# Minibinder swaps against a PDZ domain-containing protein

The target is a PDZ domain-containing protein from Clupeocephala.

Target sequence: DRCKLHNVALSGGAPWGFTLRGGLEHGEPLIITKVEEGSKAAAVRLQAGDELVTINEVPLNGYRQEAICLVKGSHKTLTLEVKR

Starting minibinder sequence: SEEEVERKMADAARMFKTQIKKNAEDGGRLSGEDYVNSLEIAGTRYRLKDEYVEEGKKEVRREYERVKEMKKGRNEAMLRILLKVLRKILRRQ

The two are predicted to dock like this:
Amino acid sequence: DRCKLHNVALSGGAPWGFTLRGGLEHGEPLIITKVEEGSKAAAVRLQAGDELVTINEVPLNGYRQEAICLVKGSHKTLTLEVKR
Amino acid sequence: SEEEVERKMADAARMFKTQIKKNAEDGGRLSGEDYVNSLEIAGTRYRLKDEYVEEGKKEVRREYERVKEMKKGRNEAMLRILLKVLRKILRRQ
Repeated sequence: DRCKLHNVALSGGAPWGFTLRGGLEHGEPLIITKVEEGSKAAAVRLQAGDELVTINEVPLNGYRQEAICLVKGSHKTLTLEVKR
Repeated sequence: SEEEVERKMADAARMFKTQIKKNAEDGGRLSGEDYVNSLEIAGTRYRLKDEYVEEGKKEVRREYERVKEMKKGRNEAMLRILLKVLRKILRRQ
């Protein structure tokens, strides 16, 4: 059962083209649920099912609200580390 | 306890500096809402009470309006404000 860490860097500002579900608020991991075709997220091969673990070099504590705020604060670039 | 407060303050200082640096490197001028967002992130990270965070956001907005026309040192001034507000919240809890 090997998890693979994957780092991606999105550029060009929001919208980034992915959605999140879960989070520690609900006792669940943070999971990317959808990647829009033709989006910045699709261009860097982010995938549905990826677990989000780091945003902009900030390791996440698992709460969805933290992740939302970090993404919202990313005006031009967004870096993500995901577990696949 | 005072030890836990200081640990969280040190962690927050690293986090706020990283966020400020990233946003500056992205070529943007940080807005008052960017600093408010930083406090919101701290609220979730340290499990701060919502009412204290909302009061803190108002203080951050007021201080931003006071310093927003500074030509130099605005980011440093706002970092000090964020840390002051956070310390106040942590001590109330």

All structures here are modelled, and every effect on binding is predicted rather than measured.

## 1. Asp34 to Thr

Asp34, on the binder's second helix, rests against target His75 and hydrogen-bonds to it. The Thr mutant's predicted binding is weaker than that of the starting design, so Asp stays.

Thr34 makes no lasting contact with the target. Its short, neutral side chain is probably a poor substitute for a carboxylate beside the histidine.

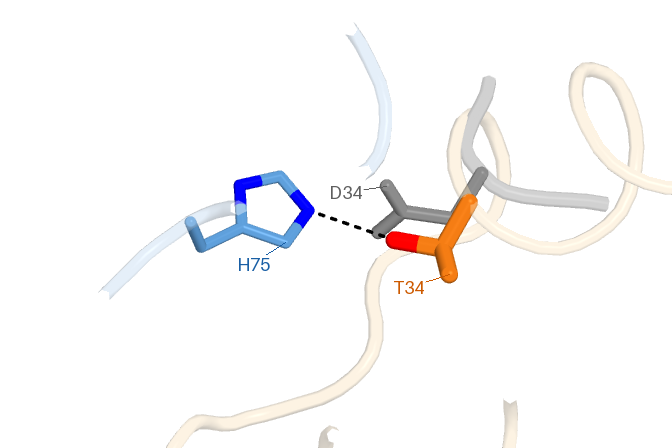
Binder Asp34 to Thr, with the old side chain in gray, the new one in orange and target His75 in blue. Each close-up shows one of several predicted models, with close polar atoms joined by dashes; the text goes by what most predictions agree on, which may be fewer bonds.

## 2. Asp34 to Ala

The same partner of target His75 is now cut back to a methyl group. Set against the starting design, this mutant is a weaker binder in the model and is dropped.

It has no reliable placement on the target. Alanine's side chain cannot hydrogen-bond, so losing the His75 link is a likely cause.

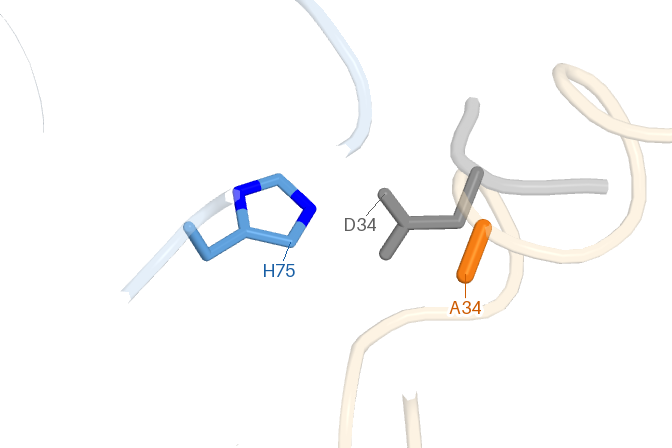
Binder Asp34 to Ala, shown with target His75.

## 3. Arg45 to Lys

Binder Arg45, on the second helix, forms a salt bridge with target Glu66 and a hydrogen bond to the backbone of target Pro59. The Lys mutant is expected to bind more weakly than the starting design, and Arg stays.

Lys45 keeps both interactions, and the backbone of binder Thr44 gains a hydrogen bond to target Asn61, so the contacts do not explain the loss. Arginine's broad guanidinium group may bridge these partners with better geometry.

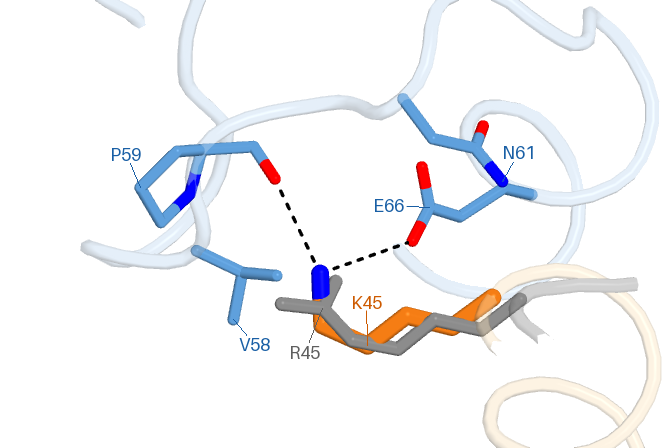
Binder Arg45 to Lys, shown with target Val58, Pro59, Asn61 and Glu66.

## 4. Ile41 to Val

Binder Ile41, on the second helix, sits against Cys69 and Leu70 of a target helix. With Val, one carbon smaller, computed binding is far stronger than that of the starting design. This mutant becomes the best design so far.

Val41 touches the same residues, while the binder's first helix gains contacts: Met15 and Thr18 with target Val58, and Gln19 with target Leu70. The smaller side chain seemingly lets that helix settle closer to the target.

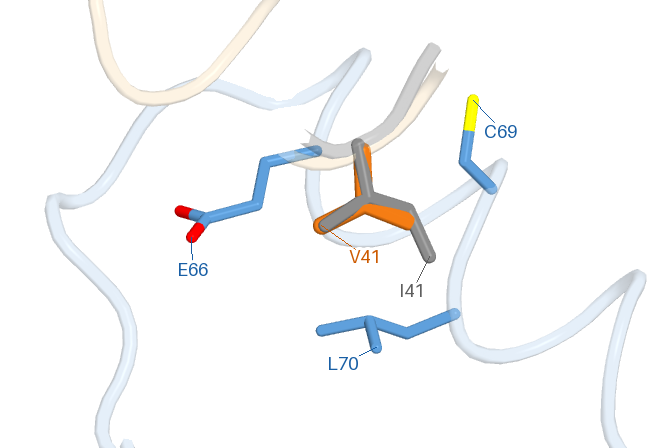
Binder Ile41 to Val, shown with target Glu66, Cys69 and Leu70.

## 5. Gly27 to Lys

Gly27, on the binder's first helix, has no persistent contact with the target. Compared with the best design so far, the Lys mutant is a stronger predicted binder, and the swap is carried forward with Val41.

Lys27 lies against target His75, although binder Thr44 loses a contact with target Tyr63. The gain may come from the new packing, and from lysine favoring a helix more than glycine does.

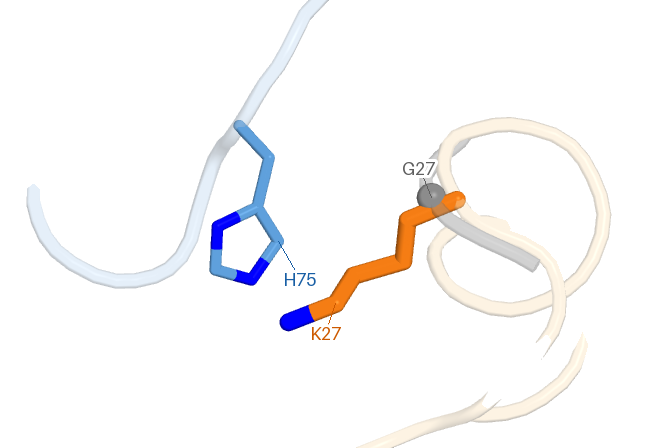
Binder Gly27 to Lys, shown with target His75.

## 6. Gln19 to Met

Binder Gln19, on the first helix, leans on target Leu70. The Met mutant is predicted to show weaker binding than the best design so far and is set aside.

Met19 still touches Leu70, leaving the loss unexplained. A more hydrophobic side chain is evidently no guarantee of improvement, even beside a leucine.

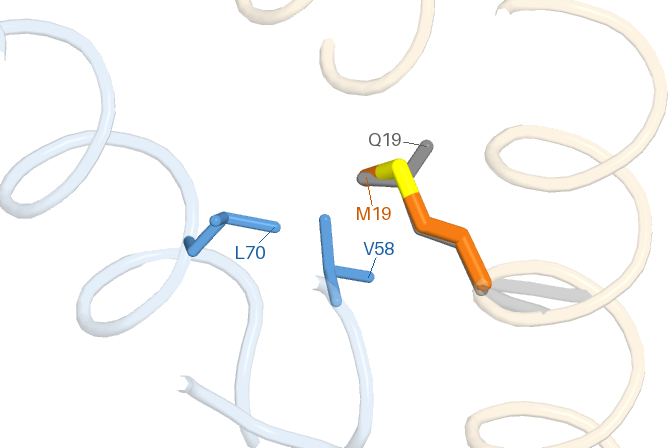
Binder Gln19 to Met, shown with target Val58 and Leu70.

## 7. Asn37 to Thr

Binder Asn37, on the second helix, hydrogen-bonds to the backbone of target Cys69. The Thr mutant's modelled binding is far weaker than that of the best design so far, so Asn stays.

The model finds no dependable arrangement for the complex. Threonine's hydroxyl probably cannot reach the backbone as the longer amide does.

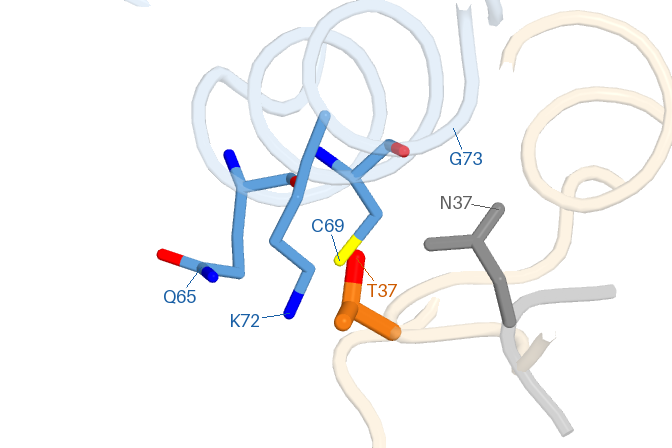
Binder Asn37 to Thr, overlaid on the earlier design's pose, with target Gln65, Cys69, Lys72 and Gly73.

## 8. Glu40 to Phe

Binder Glu40, also on the second helix, lies against target Cys69. Set against the best design so far, the Phe mutant is a much weaker binder by prediction and is dropped.

Phe40 keeps that contact, but binder Asn37 loses its hydrogen bond to the Cys69 backbone. The bulky ring may push the neighboring helical turn out of position.

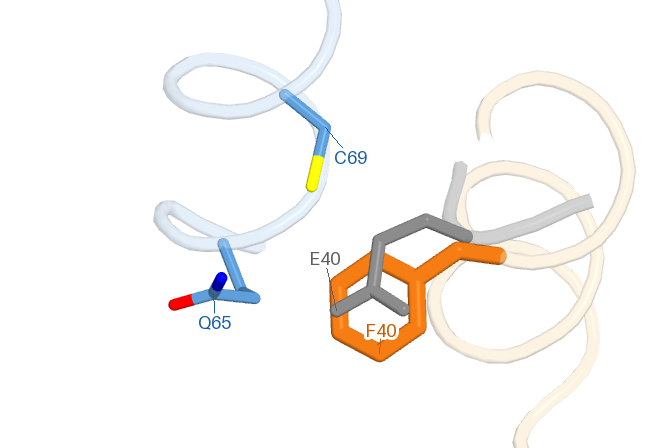
Binder Glu40 to Phe, shown with target Gln65 and Cys69.

## 9. Asp34 to Thr

This swap recurs in the binder carrying Val41 and Lys27, where Asp34 still hydrogen-bonds to target His75. The mutant is expected to bind far more weakly than the best design so far, and Asp stays.

This time its position on the target is uncertain. The other swaps apparently do not make the His75 bond dispensable.

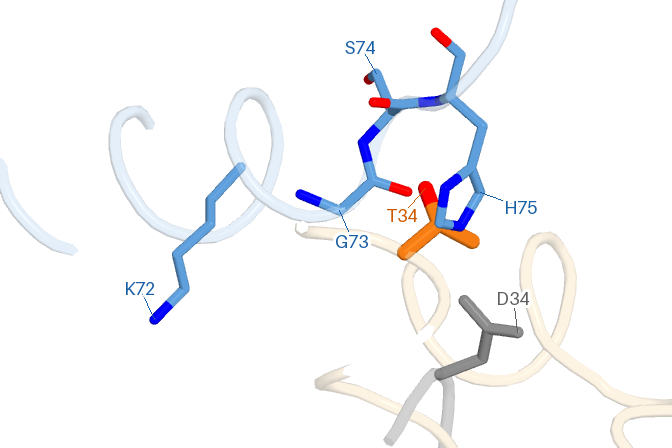
Binder Asp34 to Thr, overlaid on the earlier design's pose, with target Lys72, Gly73, Ser74 and His75.

## 10. Arg45 to Trp

Binder Arg45 now rests on target Glu66 as well as salt-bridging to it. It also hydrogen-bonds to the backbone of target Pro59 and, through its own backbone, to target Asn61. With Trp, predicted binding is far weaker than that of the best design so far, and the swap is discarded.

No trustworthy bound structure emerges. The rigid, uncharged indole cannot form the salt bridge and may crowd the target loop.

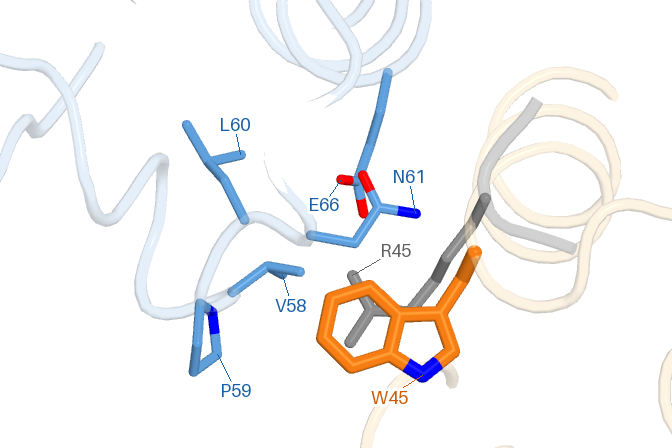
Binder Arg45 to Trp, shown with target Val58, Pro59, Leu60, Asn61 and Glu66.

## 11. Lys27 to Leu

Binder Lys27 reaches from the first helix to target His75. Beside the best design so far, the Leu mutant is a far weaker binder in the model, so Lys stays.

Its placement is too uncertain to read contacts from. Leucine also favors helices, which suggests that lysine contributes something more, perhaps its reach or charge.

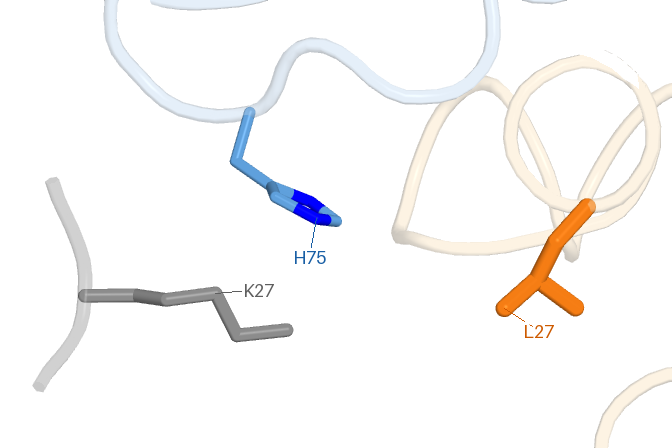
Binder Lys27 to Leu, overlaid on the earlier design's pose, with target His75.

## 12. Val41 to Leu

Binder Val41 nestles against target Cys69 and Leu70. The Leu mutant is predicted to show much weaker binding than the best design so far and is not kept.

Leu41 holds those contacts and adds target Glu66. However, binder Thr18 parts from target Glu57 and Val58, and binder Gln19 from target Leu70. The extra bulk probably props the first helix away from the target.

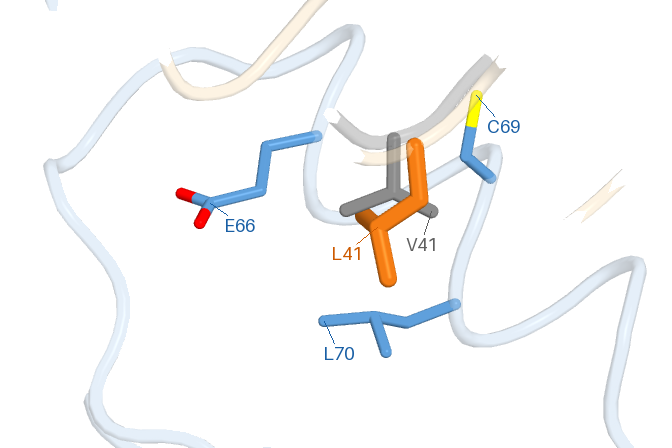
Binder Val41 to Leu, shown with target Glu66, Cys69 and Leu70.

## 13. Asp34 to Asn

Binder Asp34, the hydrogen-bond partner of target His75, becomes a neutral amide of similar shape. The mutant's computed binding is far weaker than that of the best design so far, and Asp stays.

The complex cannot be modelled with confidence. Since Thr, Ala and Asn all fall short, the negative charge itself likely matters.

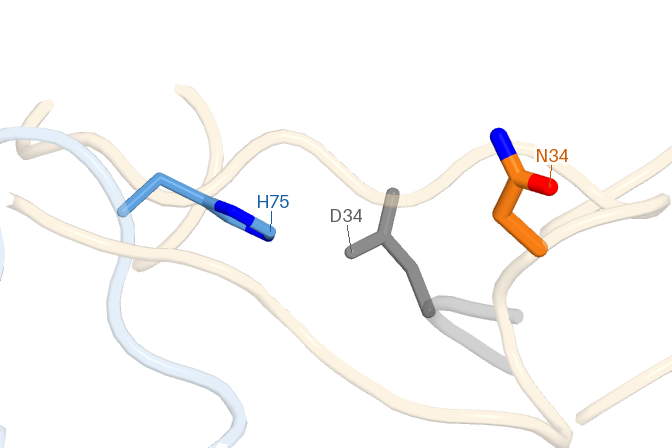
Binder Asp34 to Asn, overlaid on the earlier design's pose, with target His75.

## 14. Val41 to Ile

Binder Val41, in contact with target Cys69 and Leu70, reverts to the starting residue. Set against the best design so far, this mutant is a far weaker predicted binder, so Val stays.

Ile41 touches the same pair, but packing is lost between binder Thr18 and target Val58, and between binder Asp26 and target Thr77. As with Leu, an added carbon seems enough to unseat the first helix.

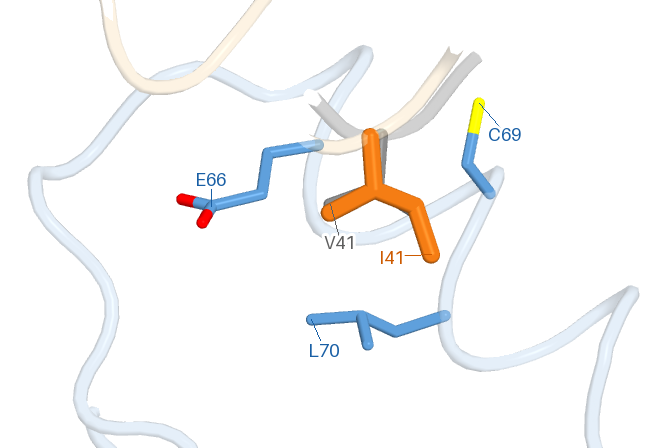
Binder Val41 to Ile, shown with target Glu66, Cys69 and Leu70.

## 15. Arg45 to Glu

This swap reverses the charge of binder Arg45, which engages target Pro59, Asn61 and Glu66. The mutant is expected to bind much more weakly than the best design so far and is dropped.

The model settles on no clear binding position. Repulsion from Glu66 is a plausible cause, though the Lys result suggests that shape counts here too.

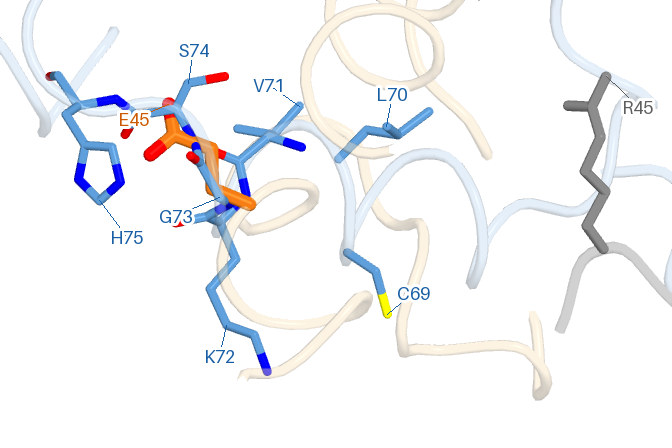
Binder Arg45 to Glu, overlaid on the earlier design's pose, with target residues Cys69 through His75.

## 16. Asp26 to Thr

Binder Asp26, on the first helix, lies against target Lys76 and Thr77, hydrogen-bonding to both backbones and to the Thr77 side chain. The Thr mutant's predicted binding is far weaker than that of the best design so far, so Asp stays.

Binder Thr26 only grazes target Thr77. A lone hydroxyl probably cannot replace a carboxylate that accepts hydrogen bonds from several directions.

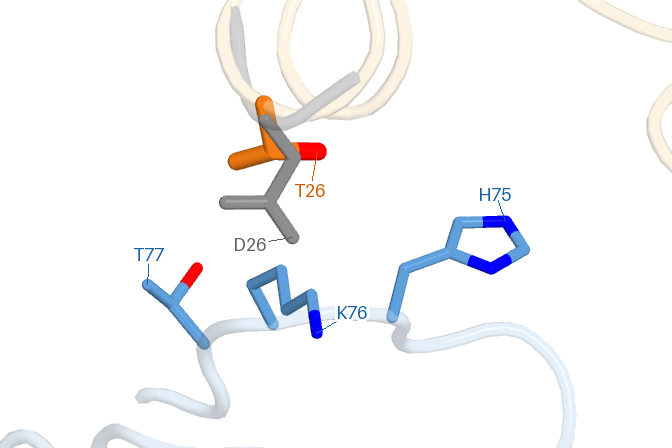
Binder Asp26 to Thr, shown with target His75, Lys76 and Thr77.

## 17. Val41 to Ser

Binder Val41, which covers target Cys69 and Leu70, becomes smaller and polar. Compared with the best design so far, the mutant is a much weaker binder in the model and is set aside.

Ser41 hardly reaches either residue. Binder Thr18 also loses target Glu57 and Val58, and binder Gln19 loses target Leu70. The position appears to need enough hydrophobic bulk to fill the space.

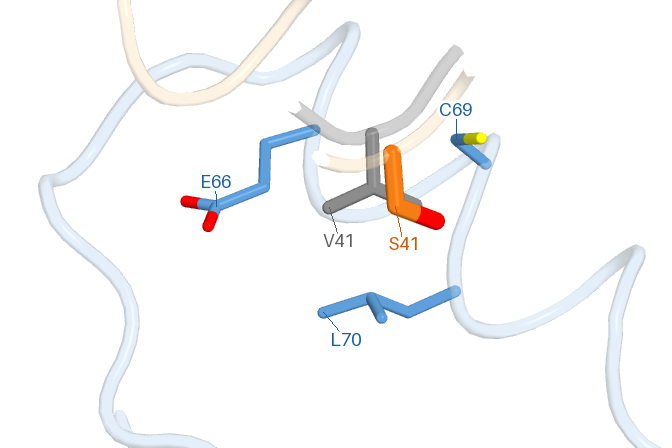
Binder Val41 to Ser, shown with target Glu66, Cys69 and Leu70.

## 18. Thr44 to Gln

Binder Thr44, on the second helix, touches target Gln65 and Glu66 and hydrogen-bonds to the Glu66 backbone. The Gln mutant is predicted to bind more strongly than the best design so far, and the swap is kept.

Gln44 touches the same residues without that hydrogen bond, so the contacts do not account for the gain. Glutamine may simply suit a helix better than branched threonine does.

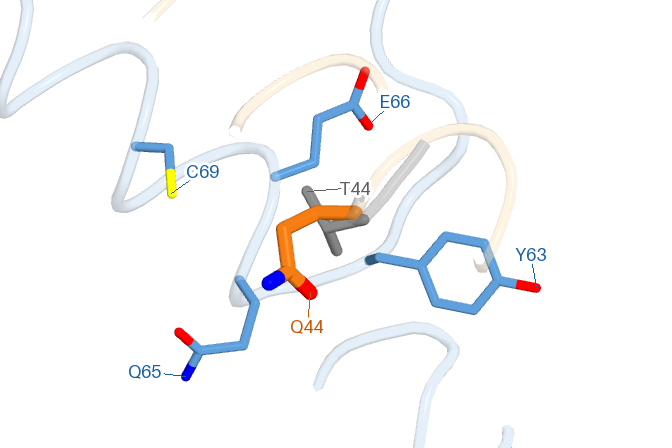
Binder Thr44 to Gln, shown with target Tyr63, Gln65, Glu66 and Cys69.

## What this target wants from a binder

The best design overall combines Ile41 to Val, Gly27 to Lys and Thr44 to Gln. Its interface is modelled with confidence, and its predicted binding is far stronger than that of the starting design.

Final sequence: SEEEVERKMADAARMFKTQIKKNAEDKGRLSGEDYVNSLEVAGQRYRLKDEYVEEGKKEVRREYERVKEMKKGRNEAMLRILLKVLRKILRRQ

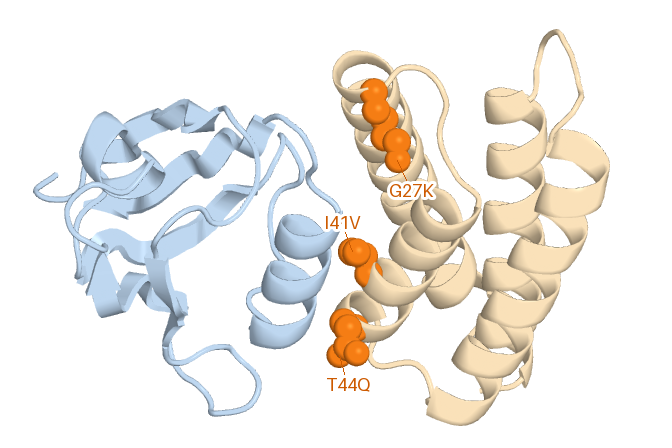
The final complex, with the target in pale blue, the binder in pale orange and the side chains that differ from the start as orange spheres.

The predictions favor a small hydrophobic side chain at binder position 41, against target Cys69 and Leu70. Val does far better than the larger Ile and Leu or the polar Ser, apparently because it lets binder Thr18 and Gln19 reach target Val58 and Leu70.

Around that center they favor specific polar partners on the binder: Asp26 for target Lys76 and Thr77, Asp34 for target His75, Asn37 for the backbone of target Cys69, and Arg45 for target Glu66 and Pro59. Long polar side chains are also preferred at binder Gln19, Lys27, Glu40 and Gln44. Binder Met15, Thr18, Lys22 and Arg47 contact the target too, but no swap tests them.

The predictions argue against removing the binder's carboxylates at 26 and 34, shortening Asn37, or replacing Arg45, even with Lys. They also disfavor the hydrophobic swaps tried at polar positions: Met at 19, Leu at 27, Phe at 40 and Trp at 45.